The site on this peptidyl-prolyl cis-trans isomerase poses a mixed chemical problem. It is a pocket of aromatic and aliphatic side chains, rimmed by loops that carry charges and exposed backbone. A binder has to cover the greasy surface while compensating any polar groups it takes away from water. All structures and binding changes here come from computational prediction, with nothing measured at the bench.

Target sequence: MALEITEHHTPTDGAEAKNGDTVSVHYTGTLTDGTVFDSSAGRQPISFTLGAGQVIKGWDQGLLGMRIGGKRTLTIGHELAYGEAGFPGAIPPRATLIFDVELVGIN

The first working design is a helical minibinder of 92 residues: DKLKELRKRLKKARNFFEKLKKSKDKIIAKMAEKLLELIDIVEKKEKEGKVKLELFEKFVDAIETLVEYFESGEFKPVMQYRALENLVKKIQ

Backbone model:
Amino acid sequence: MALEITEHHTPTDGAEAKNGDTVSVHYTGTLTDGTVFDSSAGRQPISFTLGAGQVIKGWDQGLLGMRIGGKRTLTIGHELAYGEAGFPGAIPPRATLIFDVELVGIN
Amino acid sequence: DKLKELRKRLKKARNFFEKLKKSKDKIIAKMAEKLLELIDIVEKKEKEGKVKLELFEKFVDAIETLVEYFESGEFKPVMQYRALENLVKKIQ
Repeated sequence: MALEITEHHTPTDGAEAKNGDTVSVHYTGTLTDGTVFDSSAGRQPISFTLGAGQVIKGWDQGLLGMRIGGKRTLTIGHELAYGEAGFPGAIPPRATLIFDVELVGIN
Repeated sequence: DKLKELRKRLKKARNFFEKLKKSKDKIIAKMAEKLLELIDIVEKKEKEGKVKLELFEKFVDAIETLVEYFESGEFKPVMQYRALENLVKKIQ
């Protein structure tokens, strides 16, 4: 399964994130061996247009329907991440990525 | 030698983004400008002898990968820029 979503906190009020929204996300990404390859901890949340291909496909798919305050773990197979090639110096080839994400803003 | 090869490869990638900086698409042009700023940082540190060869090679490999993504239409401007920026921080 290329994308596995585990809900940790699912707010019931507020708008759901949809394609075309500008969203702001705090995250920590790890490799399957536990290595943290990127994190927004101590930094501003990352902002982007959801569904626009500005981030890996696993994020465009896995953040849909989140409400502000929501928390998920996204386990993303390489097909929806950086693929066979990875990204030199950052992501190994064929890497499965695990993201803990919190949606902190919509628009 | 290896260092001279890496410098030539980086110069080619720089020339690619110098052309993209002139793009009519303002988002693409701005991104090219930001990528050139990262290249400037790494080149300066490398010329000062302050960059390990292994890290310099990884940066050159990464920037060439971005050229390929631009050419194939697979560029993910937020996620891929962040990844390269993090690598530059290791160099600094």

Carrying T65F/M79F, the binder is predicted to bind worse than the working design. Before the swaps, its T65 rests on target P88, while its M79 sits among target V55, I56, W59 and Y82. Two new rings may be too bulky, but the variant has no reliable pose in which to check that.

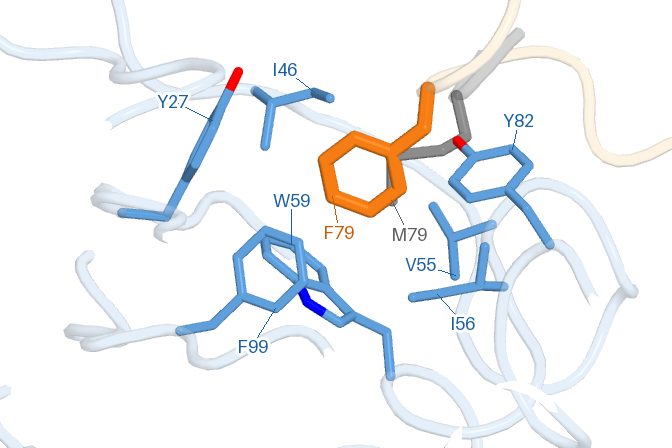
Binder swap M79F, with the old side chain gray, the new one orange and target residues, including V55, I56, W59 and Y82, blue. Here and below, any dashes link polar atoms that lie close in one sampled model; the discussion ignores those that don't recur across predictions.

Taken as a set, Y69K/P77Y/L84I is expected to bind less tightly than the working design. Binder P77 originally lies against target Q54 and binder L84 against target F87, while binder Y69 only grazes the loop bearing F87. This variant cannot be placed with confidence either, so the loss has no clear structural explanation.

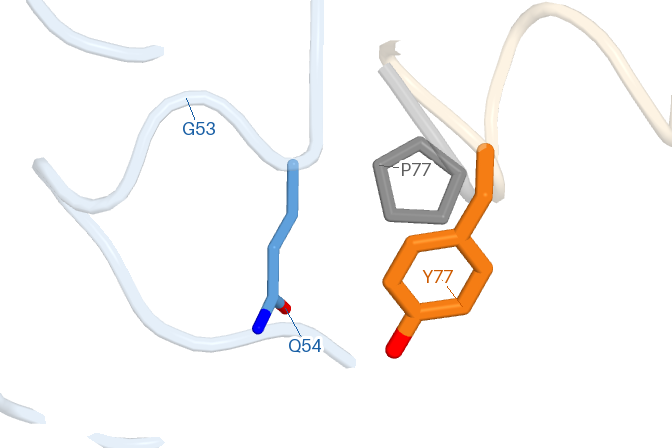
Binder swap P77Y beside target G53 and Q54.

Once P77Y is made by itself, the modelled binder holds the target more loosely. The proline sits at the start of helix 4, where its rigid ring may help position the backbone against target Q54 in this version of the binder. The tyrosine's placement is uncertain, and the starting sequence remains the working design.

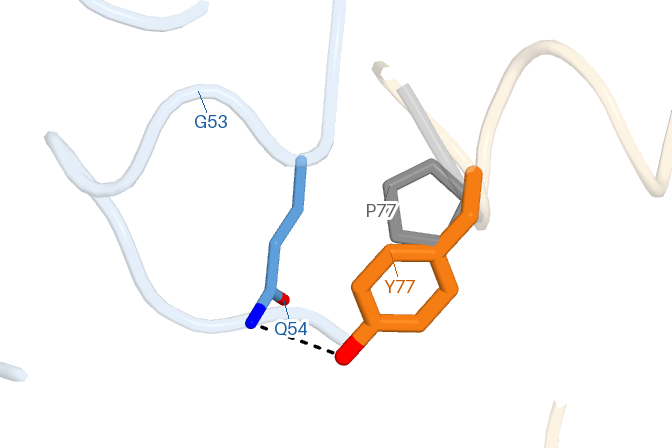
The single binder swap P77Y, with target G53 and Q54.

Against the working design, A83L wins on predicted affinity by a wide margin. The alanine, on helix 4, touches only target F87, whereas leucine reaches target F37 and Y82 as well. The likely reason is that a larger hydrophobic side chain fills spare room between these aromatic rings. Nearby, binder M79 trades target Y82 for F99. A83L is carried forward.

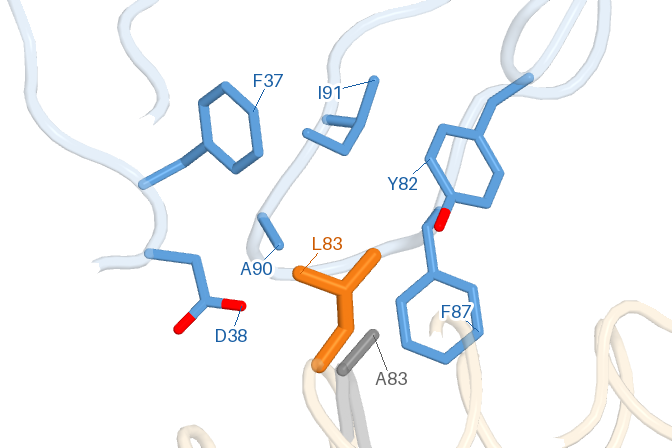
Binder swap A83L among target F37, Y82, F87, A90 and I91.

With M79H, the binder is computed to bind better than the working design. Histidine keeps methionine's packing on target V55, I56 and W59 and gives up F99. It also hydrogen bonds to the backbone of target I56, and its own backbone pairs with that of target Q54. Satisfying a polar group inside a greasy pocket probably explains the gain, and the swap stays.

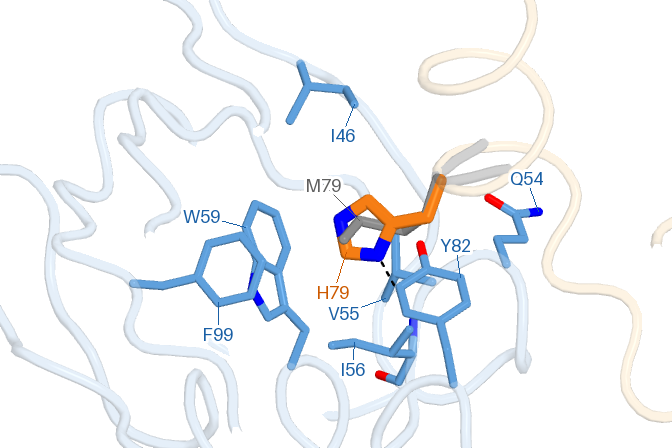
Binder swap M79H with target Q54, V55, I56 and W59.

Taken together, I27D/P77Y/Q80A is predicted to tighten binding. Binder Y77 packs against target Q54, as proline did, and adds hydrogen bonds to it, including one between backbones. Binder D27, on helix 2, comes just within reach of the same glutamine, and binder A80 keeps target F87 while releasing Y82. Since P77Y alone hurt earlier, its effect may depend on the surrounding sequence. All three swaps join the working design, with no way to divide the credit.

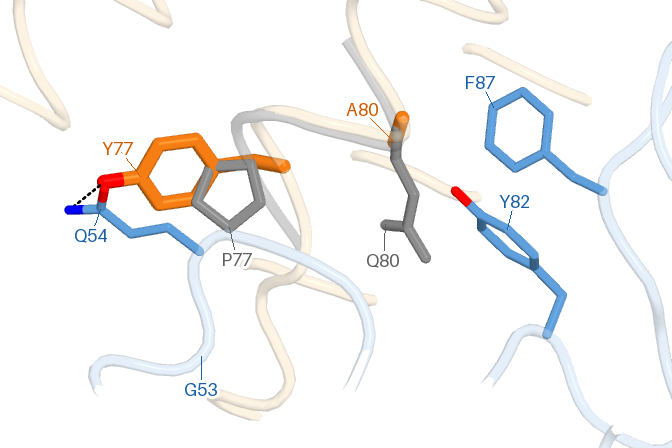
Binder swaps P77Y/Q80A with target G53, Q54, Y82 and F87.

Once S23D/Y69G/H79L is in place, the binder is expected to bind more loosely. Its L79 still contacts target V55, I56 and W59, but that side chain cannot hydrogen bond to the I56 backbone. Binder G69 loses the tyrosine's contact with target F87, and position 23 stays off the interface. Either loss could matter, as could a glycine in helix 3. The set is dropped.

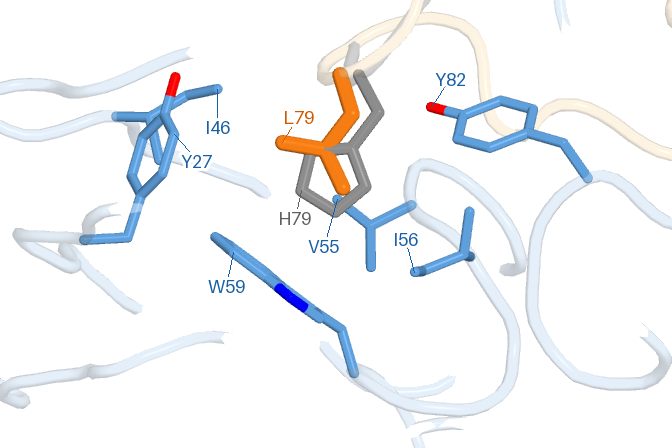
Binder swap H79L among target V55, I56, W59 and Y82.

Against the working design, D27N ties on predicted affinity. Aspartate and asparagine both merely brush target Q54 at this step, which suggests that the negative charge matters little. The binder keeps D27.

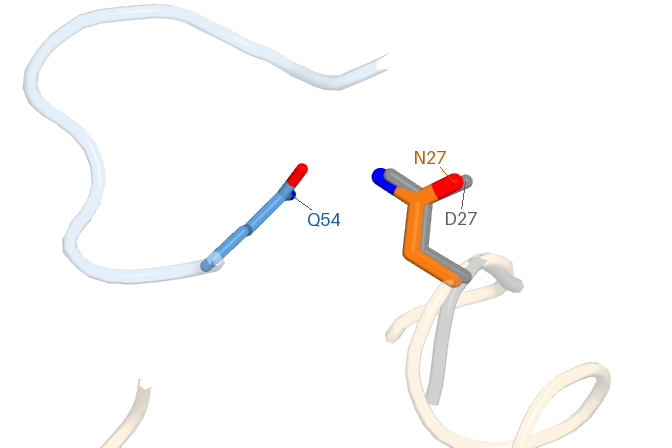
Binder swap D27N near target Q54.

Carrying K58E/H79Q, the modelled binder binds much like the working design. Glutamine reproduces histidine's packing and its hydrogen bond to the backbone of target I56, so an amide seems able to stand in for the ring. Binder E58 settles against target G89, which the lysine only skimmed. Neither swap is kept.

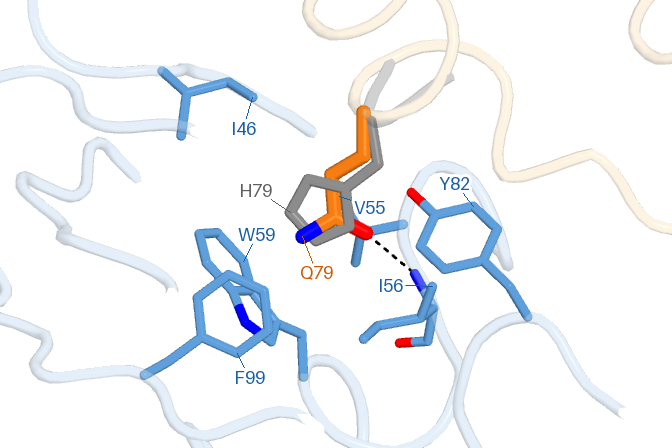
Binder swap H79Q with target V55, I56 and W59.

As a pair, E74D/F75P is predicted to bind more tightly than the working design. Both positions lie in the loop before helix 4 and hardly meet the target, with binder D74 near target K57 and binder P75 near target G53. Those contacts explain little, though proline may stiffen the loop in a useful shape. Elsewhere, binder Y69 gains packing on target Y82 and a hydrogen bond to the backbone of target G86, while some other hydrophobic contacts lapse. The pair is carried forward.

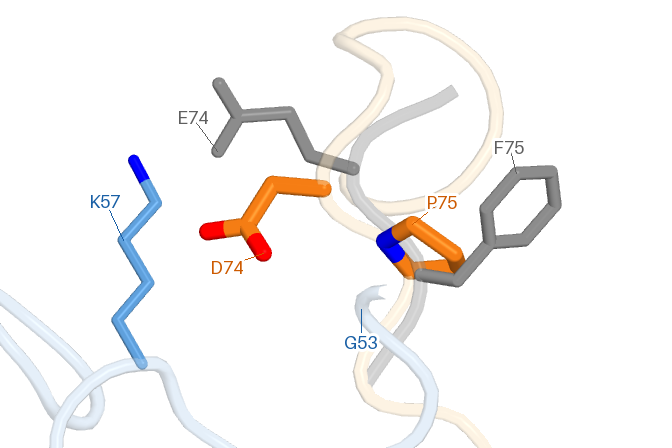
Binder swaps E74D/F75P near target G53 and K57.

Once Y69F/H79N/E85Q is introduced, computed binding stays about as before. Binder F69 keeps the ring packing but loses the bond to target G86. Binder N79 no longer reaches target W59, yet still bonds to the backbone of I56. At binder position 85, a salt bridge with target R43 becomes a hydrogen bond. These conservative swaps appear tolerated, and the working design is unchanged.

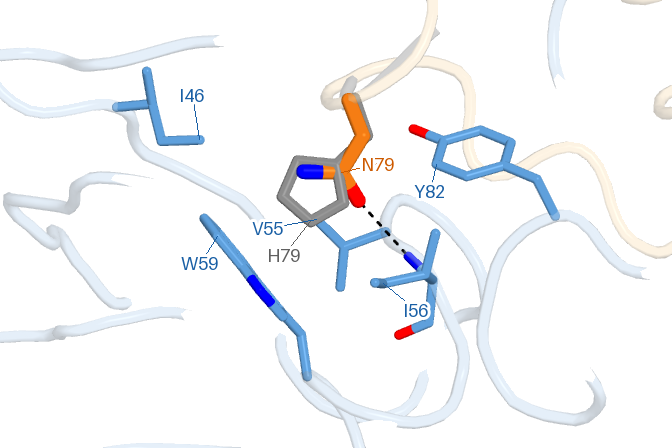
Binder swap H79N with target V55, I56, W59 and Y82.

Against the working design, D61N/K76L/A80G loses heavily on predicted affinity. Binder N61 and L76 retain their predecessors' contacts, while G80 all but loses target F87, and binder Y69 comes off that ring too. Poorer cover of F87, a more flexible helix 4 or the altered charges could each contribute, and this step cannot separate them.

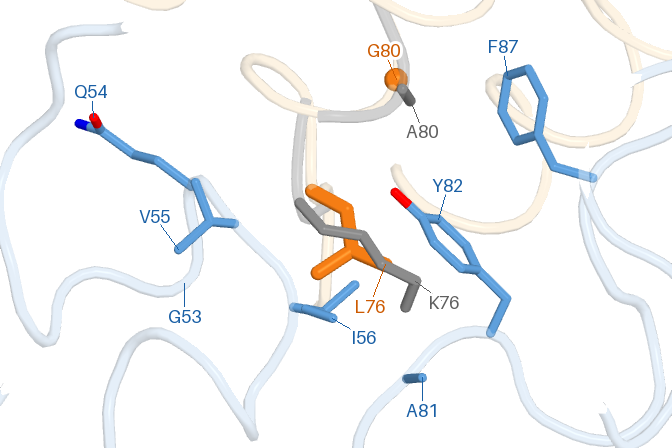
Binder swaps K76L/A80G with target G53, V55, I56, Y82 and F87.

With only K76E, the binder is predicted to bind far worse than the working design. The loop lysine lies across target V55, I56 and Y82. Glutamate keeps the first two and the backbone bond to target G53, but loses Y82. Its shorter chain probably covers less surface, and its negative charge may be unwelcome beside this largely nonpolar patch. K76 stays.

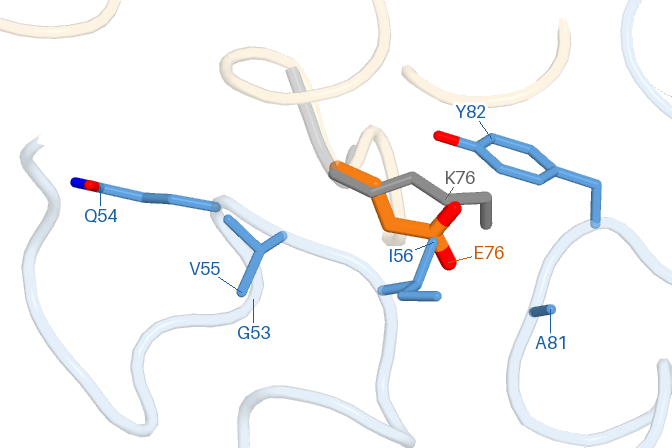
Binder swap K76E beside target G53, V55, I56 and Y82.

Taken together, T65F/P75N is expected to bind much less tightly than the working design. Binder F65 adds target A85 to the threonine's contacts with F87 and P88, but binder Y69 loses its hold on target Y82 and G86. Binder N75, like the proline, only grazes target G53. The new ring may displace its neighbour on helix 3, or the loop may slacken without proline. Both swaps are discarded.

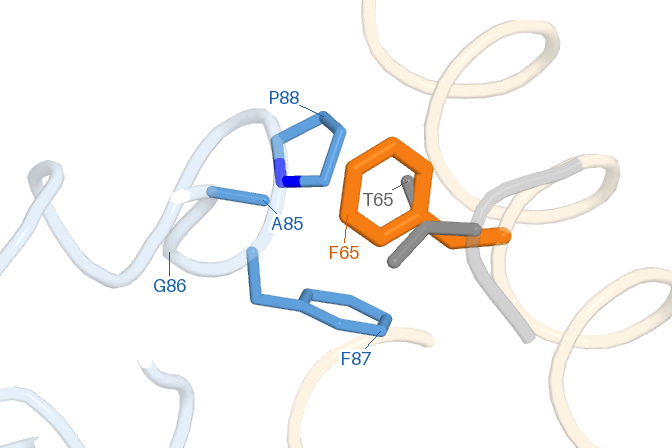
Binder swap T65F against target A85, G86, F87 and P88.

Once Y77G/H79F is in place, the modelled binder holds on far more loosely. Its G77 retains only the backbone bond to target Q54. Its F79 touches more of the pocket, adding target I46, Y82 and F99, but forfeits the hydrogen bond to I56. The extra packing apparently cannot offset what the two swaps remove, so the working design stands.

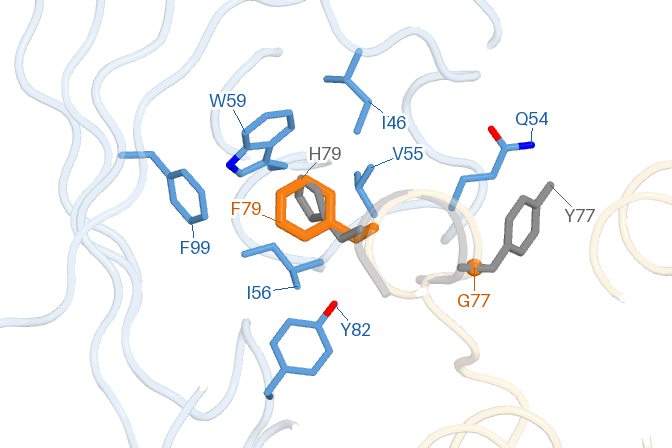
Binder swaps Y77G/H79F with target Q54, I56, W59, Y82 and F99.

Against the working design, Y69L/K76G loses badly on computed affinity. Binder L69 only skims target Y82, giving up F87 and the bond to G86. Binder G76 keeps its backbone bond to target G53 but has no side chain to lay across V55, I56 and Y82. Both losses plausibly count, and neither swap is kept.

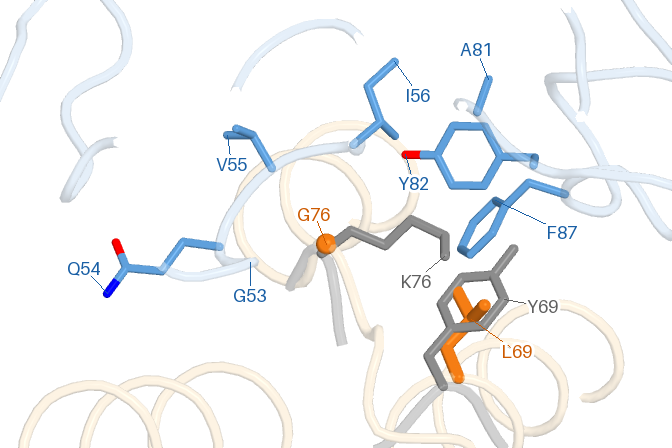
Binder swaps Y69L/K76G with target G53, V55, I56, Y82 and F87.

The best design overall carries I27D/E74D/F75P/P77Y/M79H/Q80A/A83L and is predicted to bind far better than the start: DKLKELRKRLKKARNFFEKLKKSKDKDIAKMAEKLLELIDIVEKKEKEGKVKLELFEKFVDAIETLVEYFESGDPKYVHAYRLLENLVKKIQ

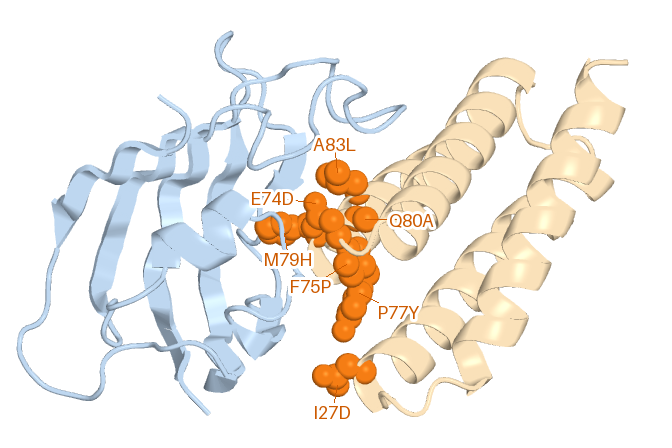
The final complex, with the target pale blue, the binder pale orange and side chains that differ from the start as orange spheres.

The predictions favor an interface built on the binder's helix 4 and the loop before it. Single swaps give the firmest lessons: leucine at 83 to fill the space by target Y82 and F87, histidine at 79 to pack in the pocket while bonding to the backbone of target I56, and lysine rather than glutamate at 76. Glutamine and asparagine at 79 keep that bond and appear tolerated. Grouped swaps more tentatively support an aromatic ring at binder position 69, proline at 75 and, in the later sequence context, tyrosine at 77 against target Q54.

Binder V78 packs by target F48 and V55, while binder R82 and N86 form polar links around target D38 and R43, though none of the three is varied here. The variants to avoid, going by the predictions, put a purely hydrophobic side chain at 79, phenylalanine at 65 or glycine at an interface position, with the caveat that most of this evidence comes from combined swaps. Added packing seems to pay at this site when it leaves the hydrogen bonds to the target's backbone loops well served.